The target was large ribosomal subunit protein uL22 from an Elusimicrobiota bacterium: MAEAVARALWARYAPRKVGQVASLISRKNAQRALLSLEFLPKGSSVLVKKTLESALSNLGGKLGRKVDPKEAWIKTCKVDQGPALKRIHAGSMGRAFPYKRKICHLTIVVSDEPESRSFHGTKSTA

The starting design was a 64-residue minibinder: HEVRNVRVVPDSPYEVTLYGQAGDEQYMMPLPLEDIEGLSLDTIKEFFKRMVSDMIEEIEADEQ

Folding the sequences together gives this model.
Amino acid sequence: MAEAVARALWARYAPRKVGQVASLISRKNAQRALLSLEFLPKGSSVLVKKTLESALSNLGGKLGRKVDPKEAWIKTCKVDQGPALKRIHAGSMGRAFPYKRKICHLTIVVSDEPESRSFHGTKSTA
Amino acid sequence: HEVRNVRVVPDSPYEVTLYGQAGDEQYMMPLPLEDIEGLSLDTIKEFFKRMVSDMIEEIEADEQ
Repeated sequence: MAEAVARALWARYAPRKVGQVASLISRKNAQRALLSLEFLPKGSSVLVKKTLESALSNLGGKLGRKVDPKEAWIKTCKVDQGPALKRIHAGSMGRAFPYKRKICHLTIVVSDEPESRSFHGTKSTA
Repeated sequence: HEVRNVRVVPDSPYEVTLYGQAGDEQYMMPLPLEDIEGLSLDTIKEFFKRMVSDMIEEIEADEQ
């Protein structure tokens, strides 16, 4: 089993809306998730799609081959709201810190194996 | 972790996305073009590297 992580930082999207999209695709097959994202209003779904594609690309790099979304599963799709004020001071960059906009951080973890919660097992008992 | 393979991708007329890797994870940051107007490519990349490094430190501190 291999896993890959992609994170979108400081995304100028409402965390509540991104969170709604994230909950729809969490623990789903990556191809099904990509298809579902096409049916959602553009905006928040675009961020989620880009981040999912980045995670799949990272998974392919770890496996040494291109990964078919049909063979990948979303293990985690988590949204944190920003800004986190702890260590985000930019110092002397000037206008490099636009904290007055709606901001979220999105994390997507994908895997090349389905979660153990699948109902695809077959019992063959006498 | 050291941030490597930093790329700037112009994925719309009004926004670029910065990509980079640290450890075995991929990081991205969408930035509106109006926020980076007049900055050099090197300055933009260094800003991204600092933000990723700071975020990694926050994550590691919270995972104790």

Let's begin at the site. The binder's third strand paired, backbone to backbone, with the target strand carrying V5, R7 and L9. Nearby binder residues reached the target's helical K50, N58 and K62 and its loop residues W10 to R12, while the binder's helix lay over the target's L9 and H105.

All the structures and binding effects here were computed, and none was measured.

## Round 1: F47S and R50K

Where F47->S and R50->K were made, predicted affinity was roughly preserved. Both sat in the binder's helix. Phenylalanine had rested against the target's M93, whereas serine met F97. Arginine had only grazed the target's H89 and A90, and lysine found no lasting partner. Apparently neither original side chain was essential. The starting design remained the running best.

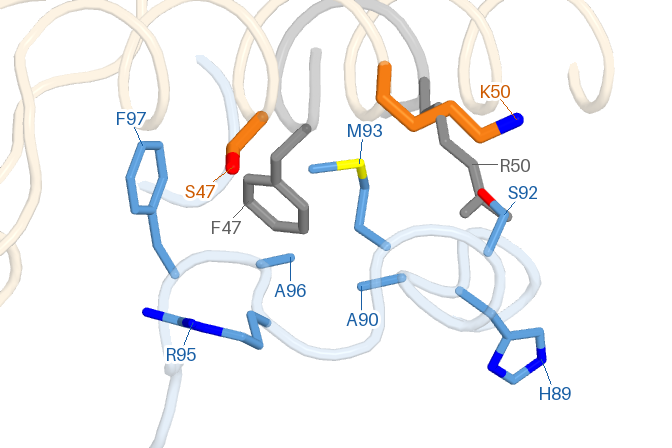
F47->S and R50->K, with old side chains gray, new ones orange, and target residues, including H89, M93 and F97, blue. Throughout, dashed lines are the polar contacts of just the one model drawn; the discussion ignores those that don't recur across predictions.

## Round 2: Y14N and Q26I

The computed binding call for Y14->N with Q26->I was a gain. Loop position 14 had no steady contact either way. In the pairing strand, isoleucine kept the backbone hydrogen bonds and the contact with the target's A6, and also reached its helical S54 and N58. A branched, nonpolar side chain suits a strand and plausibly filled that space, though it was never tested alone. Both replacements were carried forward.

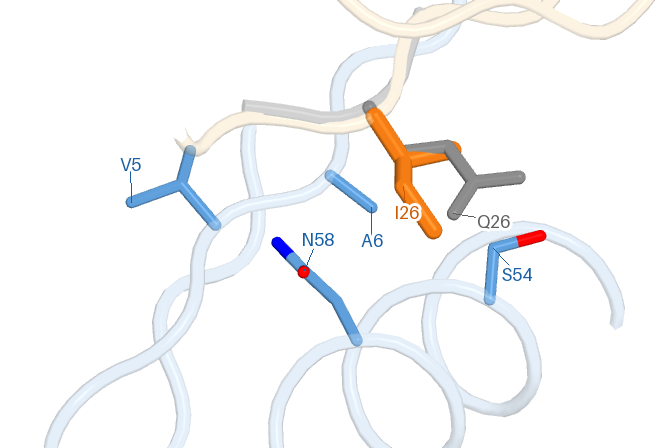
Q26->I beside the target's V5, A6, S54 and N58.

## Round 3: D11Q and M51D

For the variant with D11->Q and M51->D, predicted binding deteriorated sharply. The loop aspartate had formed a salt bridge with the target's K50, and the helix methionine had leaned on its W10 and I88. The variant could not be placed reliably. Losing a charge pair and pushing a carboxylate against nonpolar groups could each have hurt. Neither replacement was kept.

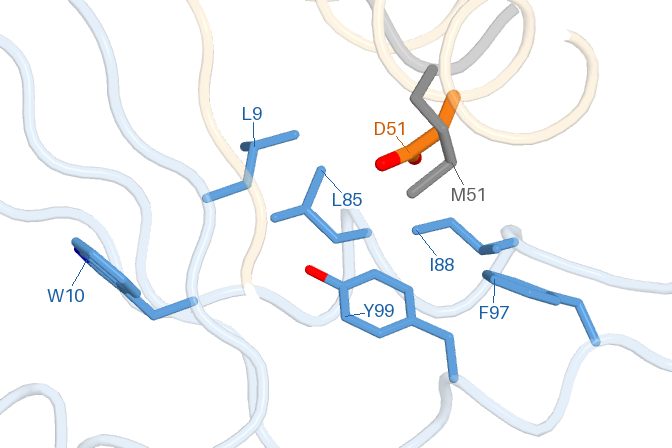
M51->D with the target's L9, W10 and I88.

## Round 4: P32K

With P32->K, the binder's modelled hold loosened. Proline, in the third strand, had sat against the target's R12; lysine merely brushed R12 and Y13. The binder shifted, and its I26 and M29 lost contact with the target's A6 and L9, respectively. A positive charge beside arginine may have been unwelcome, or proline's rigidity may have mattered. Proline stayed.

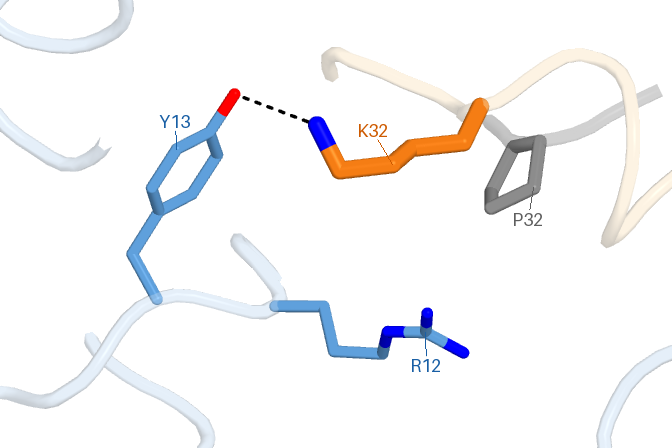
P32->K near the target's R12 and Y13.

## Round 5: D35E and D54L

For the variant with D35->E and D54->L, the predicted strength of binding grew. The longer acid in the loop preserved the salt bridge to the target's R12, while helix position 54 moved its contact from the target's I88 to R87. Extra reach, or leucine's greater liking for helices, might have helped, but the contacts offered no clear explanation. Both entered the running best.

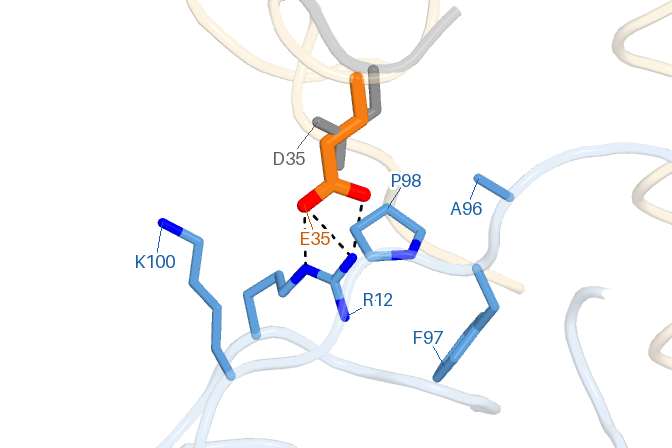
D35->E with the target's R12 and F97.

## Round 6: M51A

Where M51->A was made, expected affinity held about level. Methionine's contact with the target's W10 disappeared, and alanine scarcely reached L9 and I88. Meanwhile, the binder's M29 picked up the target's L9, and its F47 picked up I88, perhaps compensating. The running best kept methionine.

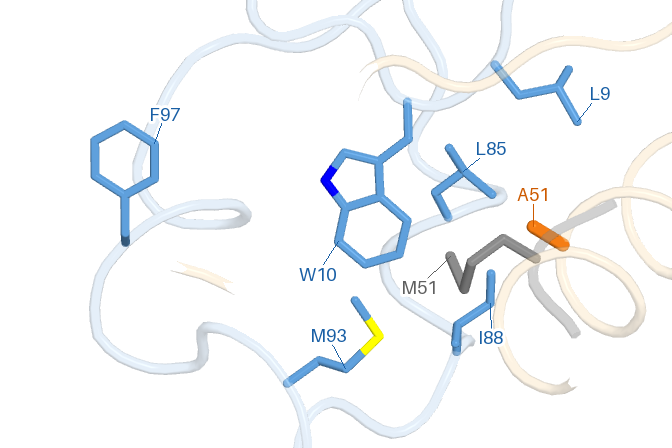
M51->A near the target's L9, W10 and I88.

## Round 7: D11Y

The prediction for D11->Y was a loss of binding. Tyrosine lay against the target's V46 and K50, but the salt bridge to K50 vanished, as did the hydrogen bond from the binder's T17. This suggested that the lysine was better served by a negative charge than by an aromatic ring. Aspartate stayed.

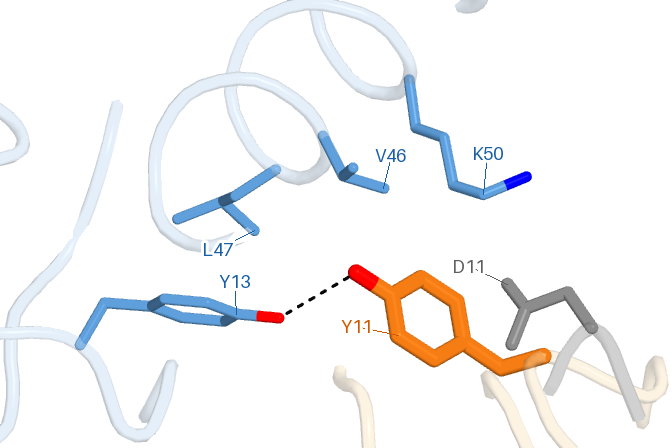
D11->Y beside the target's V46 and K50.

## Round 8: M51L

For the M51->L variant, modelled binding persisted essentially unchanged. Leucine retained the contact with the target's W10 and added L9 and I88, while the binder's I26 lost the target's S54. Recall that alanine had also made little difference: this position seemed to accept nonpolar side chains of various sizes. Leucine was not adopted.

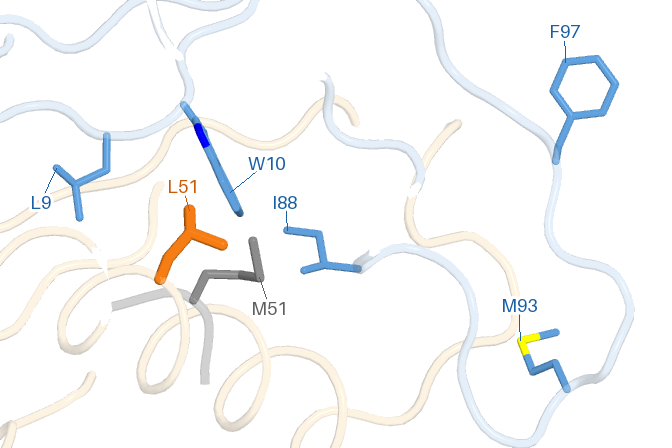
M51->L with the target's L9, W10 and I88.

## Round 9: F47V

With F47->V, the binder's computed hold was about the same. The helix phenylalanine had touched the target's M93, and the smaller valine made no persistent contact. As in the first round, the ring looked dispensable. The running best stood.

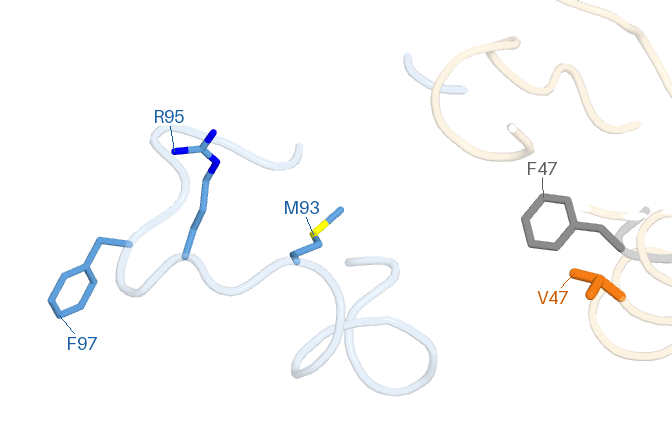
F47->V near the target's M93, R95 and F97.

## Round 10: M55I and I59M

For the variant with M55->I and I59->M, predicted binding strength persisted. Along the helix, position 55 still met the target's L9 and H105 and now W10 too, while position 59 stayed against its R7. Exchanging one nonpolar side chain for another evidently changed little, and neither was carried forward.

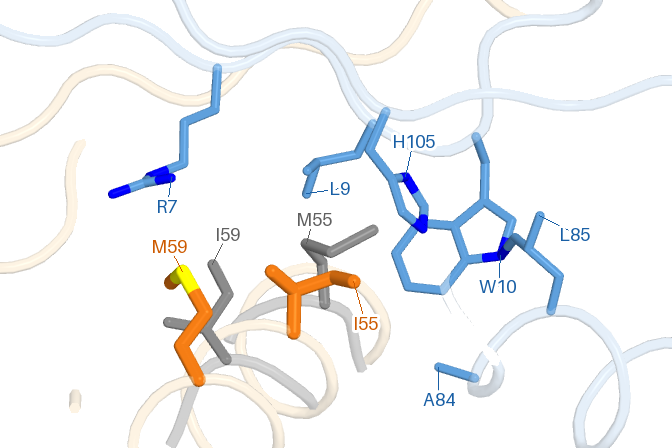
M55->I and I59->M with the target's R7, L9, W10 and H105.

## Round 11: P30K

Where P30->K was made, predicted affinity fell steeply. This third-strand proline had nestled against the target's A11. No trustworthy arrangement emerged for the variant, so we can only infer that a long, positive side chain fitted poorly so near the target's K50. Proline was retained.

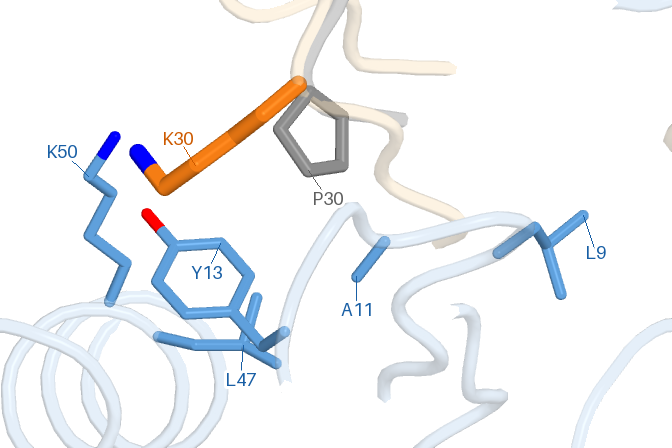
P30->K laid onto the earlier design's pose, near the target's A11, L47 and K50.

## Round 12: M55R

The computed binding call for M55->R was a large gain. Arginine kept methionine's contacts with the target's L9 and H105 and added a salt bridge to its D80. The binder's M51 also gained a backbone hydrogen bond to the target's W10. Notice how arginine could do two jobs: its hydrocarbon stem probably stood in for methionine while its charged tip reached the acid. This became the running best.

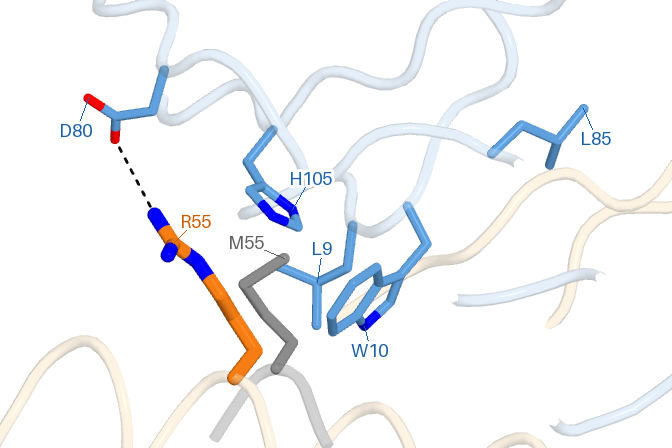
M55->R beside the target's L9, D80 and H105.

## Round 13: R55A

For the R55->A variant, binding was predicted to deteriorate. Alanine touched the target's L9 and W10 but gave up H105 and the D80 salt bridge. The binder shifted, and its E15 lost its bonds to the target's Y13 and K50. New contacts from the binder's E58 and I59 apparently fell short of compensating. Arginine stayed.

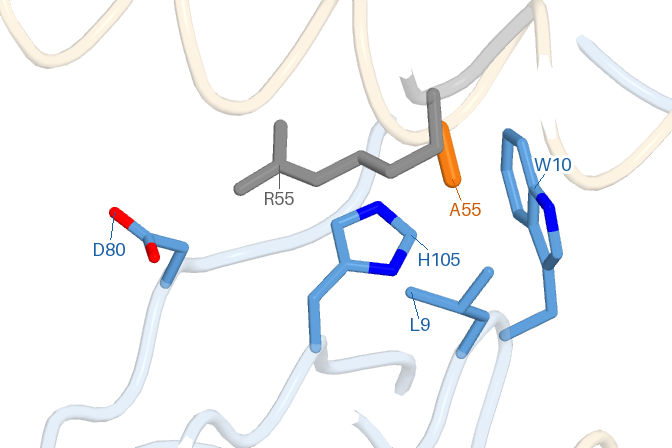
R55->A with the target's L9, W10, D80 and H105.

## Round 14: P30A and L54K

With P30->A and L54->K, the binder's expected hold was little changed. Alanine lost proline's contacts with the target's A11 and L47, while lysine settled against its W10, which leucine had only skimmed. Either both replacements were mild or their effects cancelled. Neither was kept.

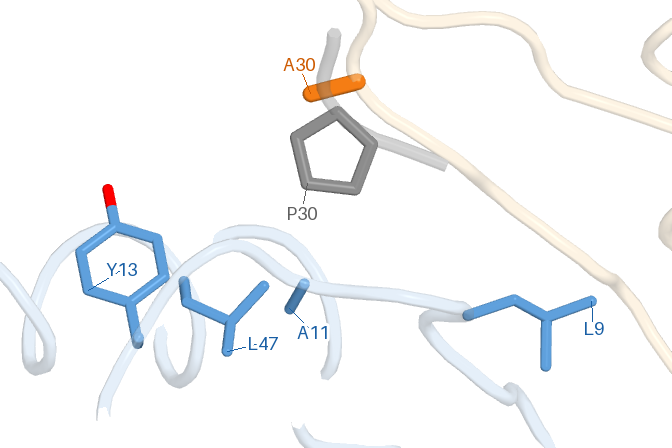
P30->A near the target's A11 and L47.

## Round 15: S12A and I59L

For the variant with S12->A and I59->L, computed binding strength stayed much the same. Loop position 12 had no steady partner before or after. Leucine at 59 lay along the target's R7, as isoleucine and methionine had, suggesting that exact shape mattered little there. The running best was unchanged.

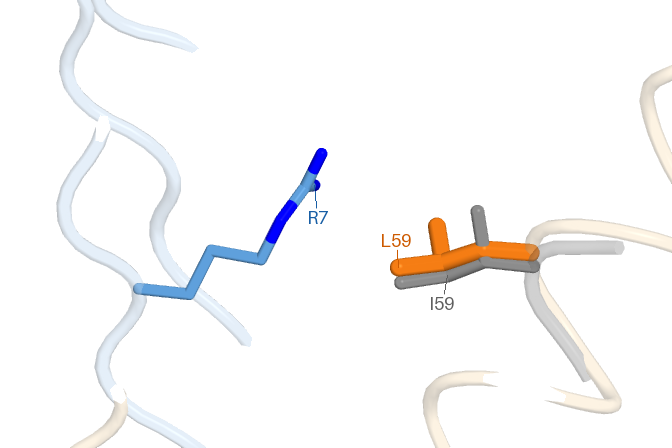
I59->L beside the target's R7.

## Round 16: P30Y and E58M

Where P30->Y and E58->M were made, predicted affinity dropped. Position 30 traded the target's A11 and L47 for K50, and methionine in the helix met the target's W10, which glutamate had hardly reached. The binder's E15 and P32 lost contact with the target's Y13 and R12, respectively. Crowding at 30 would fit the lysine and alanine results, although methionine could have contributed. Both were set aside.

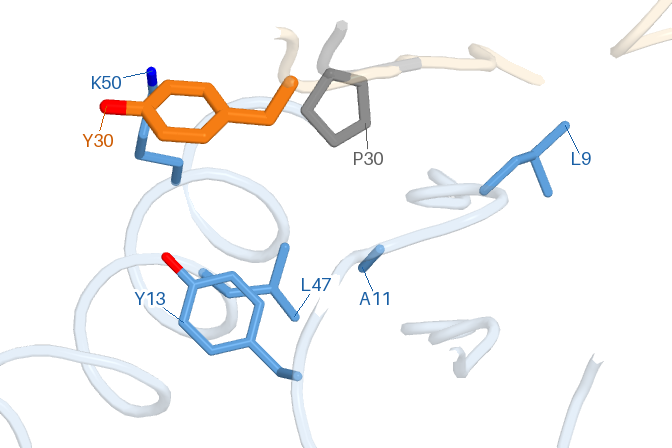
P30->Y with the target's A11, Y13, L47 and K50.

## The design and its target

The best design overall came from round 12, carried Y14->N, Q26->I, D35->E, D54->L and M55->R, and was predicted to bind far better than the start.

Its sequence was: HEVRNVRVVPDSPNEVTLYGQAGDEIYMMPLPLEEIEGLSLDTIKEFFKRMVSLRIEEIEADEQ

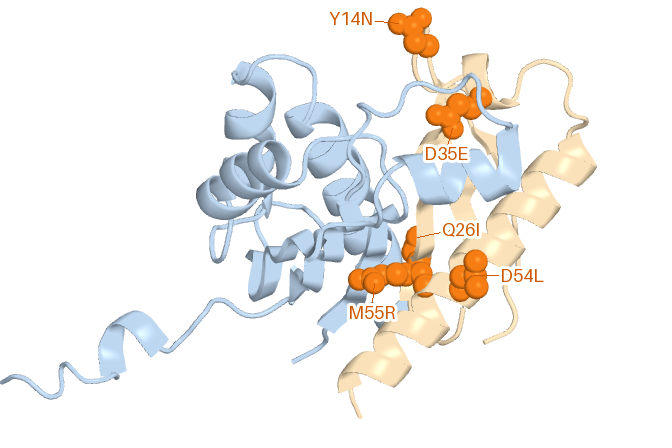
The final complex, with the target pale blue, the binder pale orange, and side chains that differ from the start as orange spheres.

So what did this target want? The predictions favored a binder strand paired with the target's V5, R7 and L9 through I26 and M28, with nonpolar side chains reaching the neighboring target helix. Around it, they favored complementary charges: most clearly arginine at 55 for the target's D80, then aspartate at 11 for its K50. Glutamate at 35 faced the target's R12, but like I26 and L54, it arrived in a pair and could not be credited alone.

Binder positions 47, 51 and 59 tolerated other nonpolar side chains without benefit. The predictions favored keeping position 30 compact and proline at 32, and avoiding lysine at either, bulk at 30, loss of the charge at 11 or 55, and possibly an acid at 51.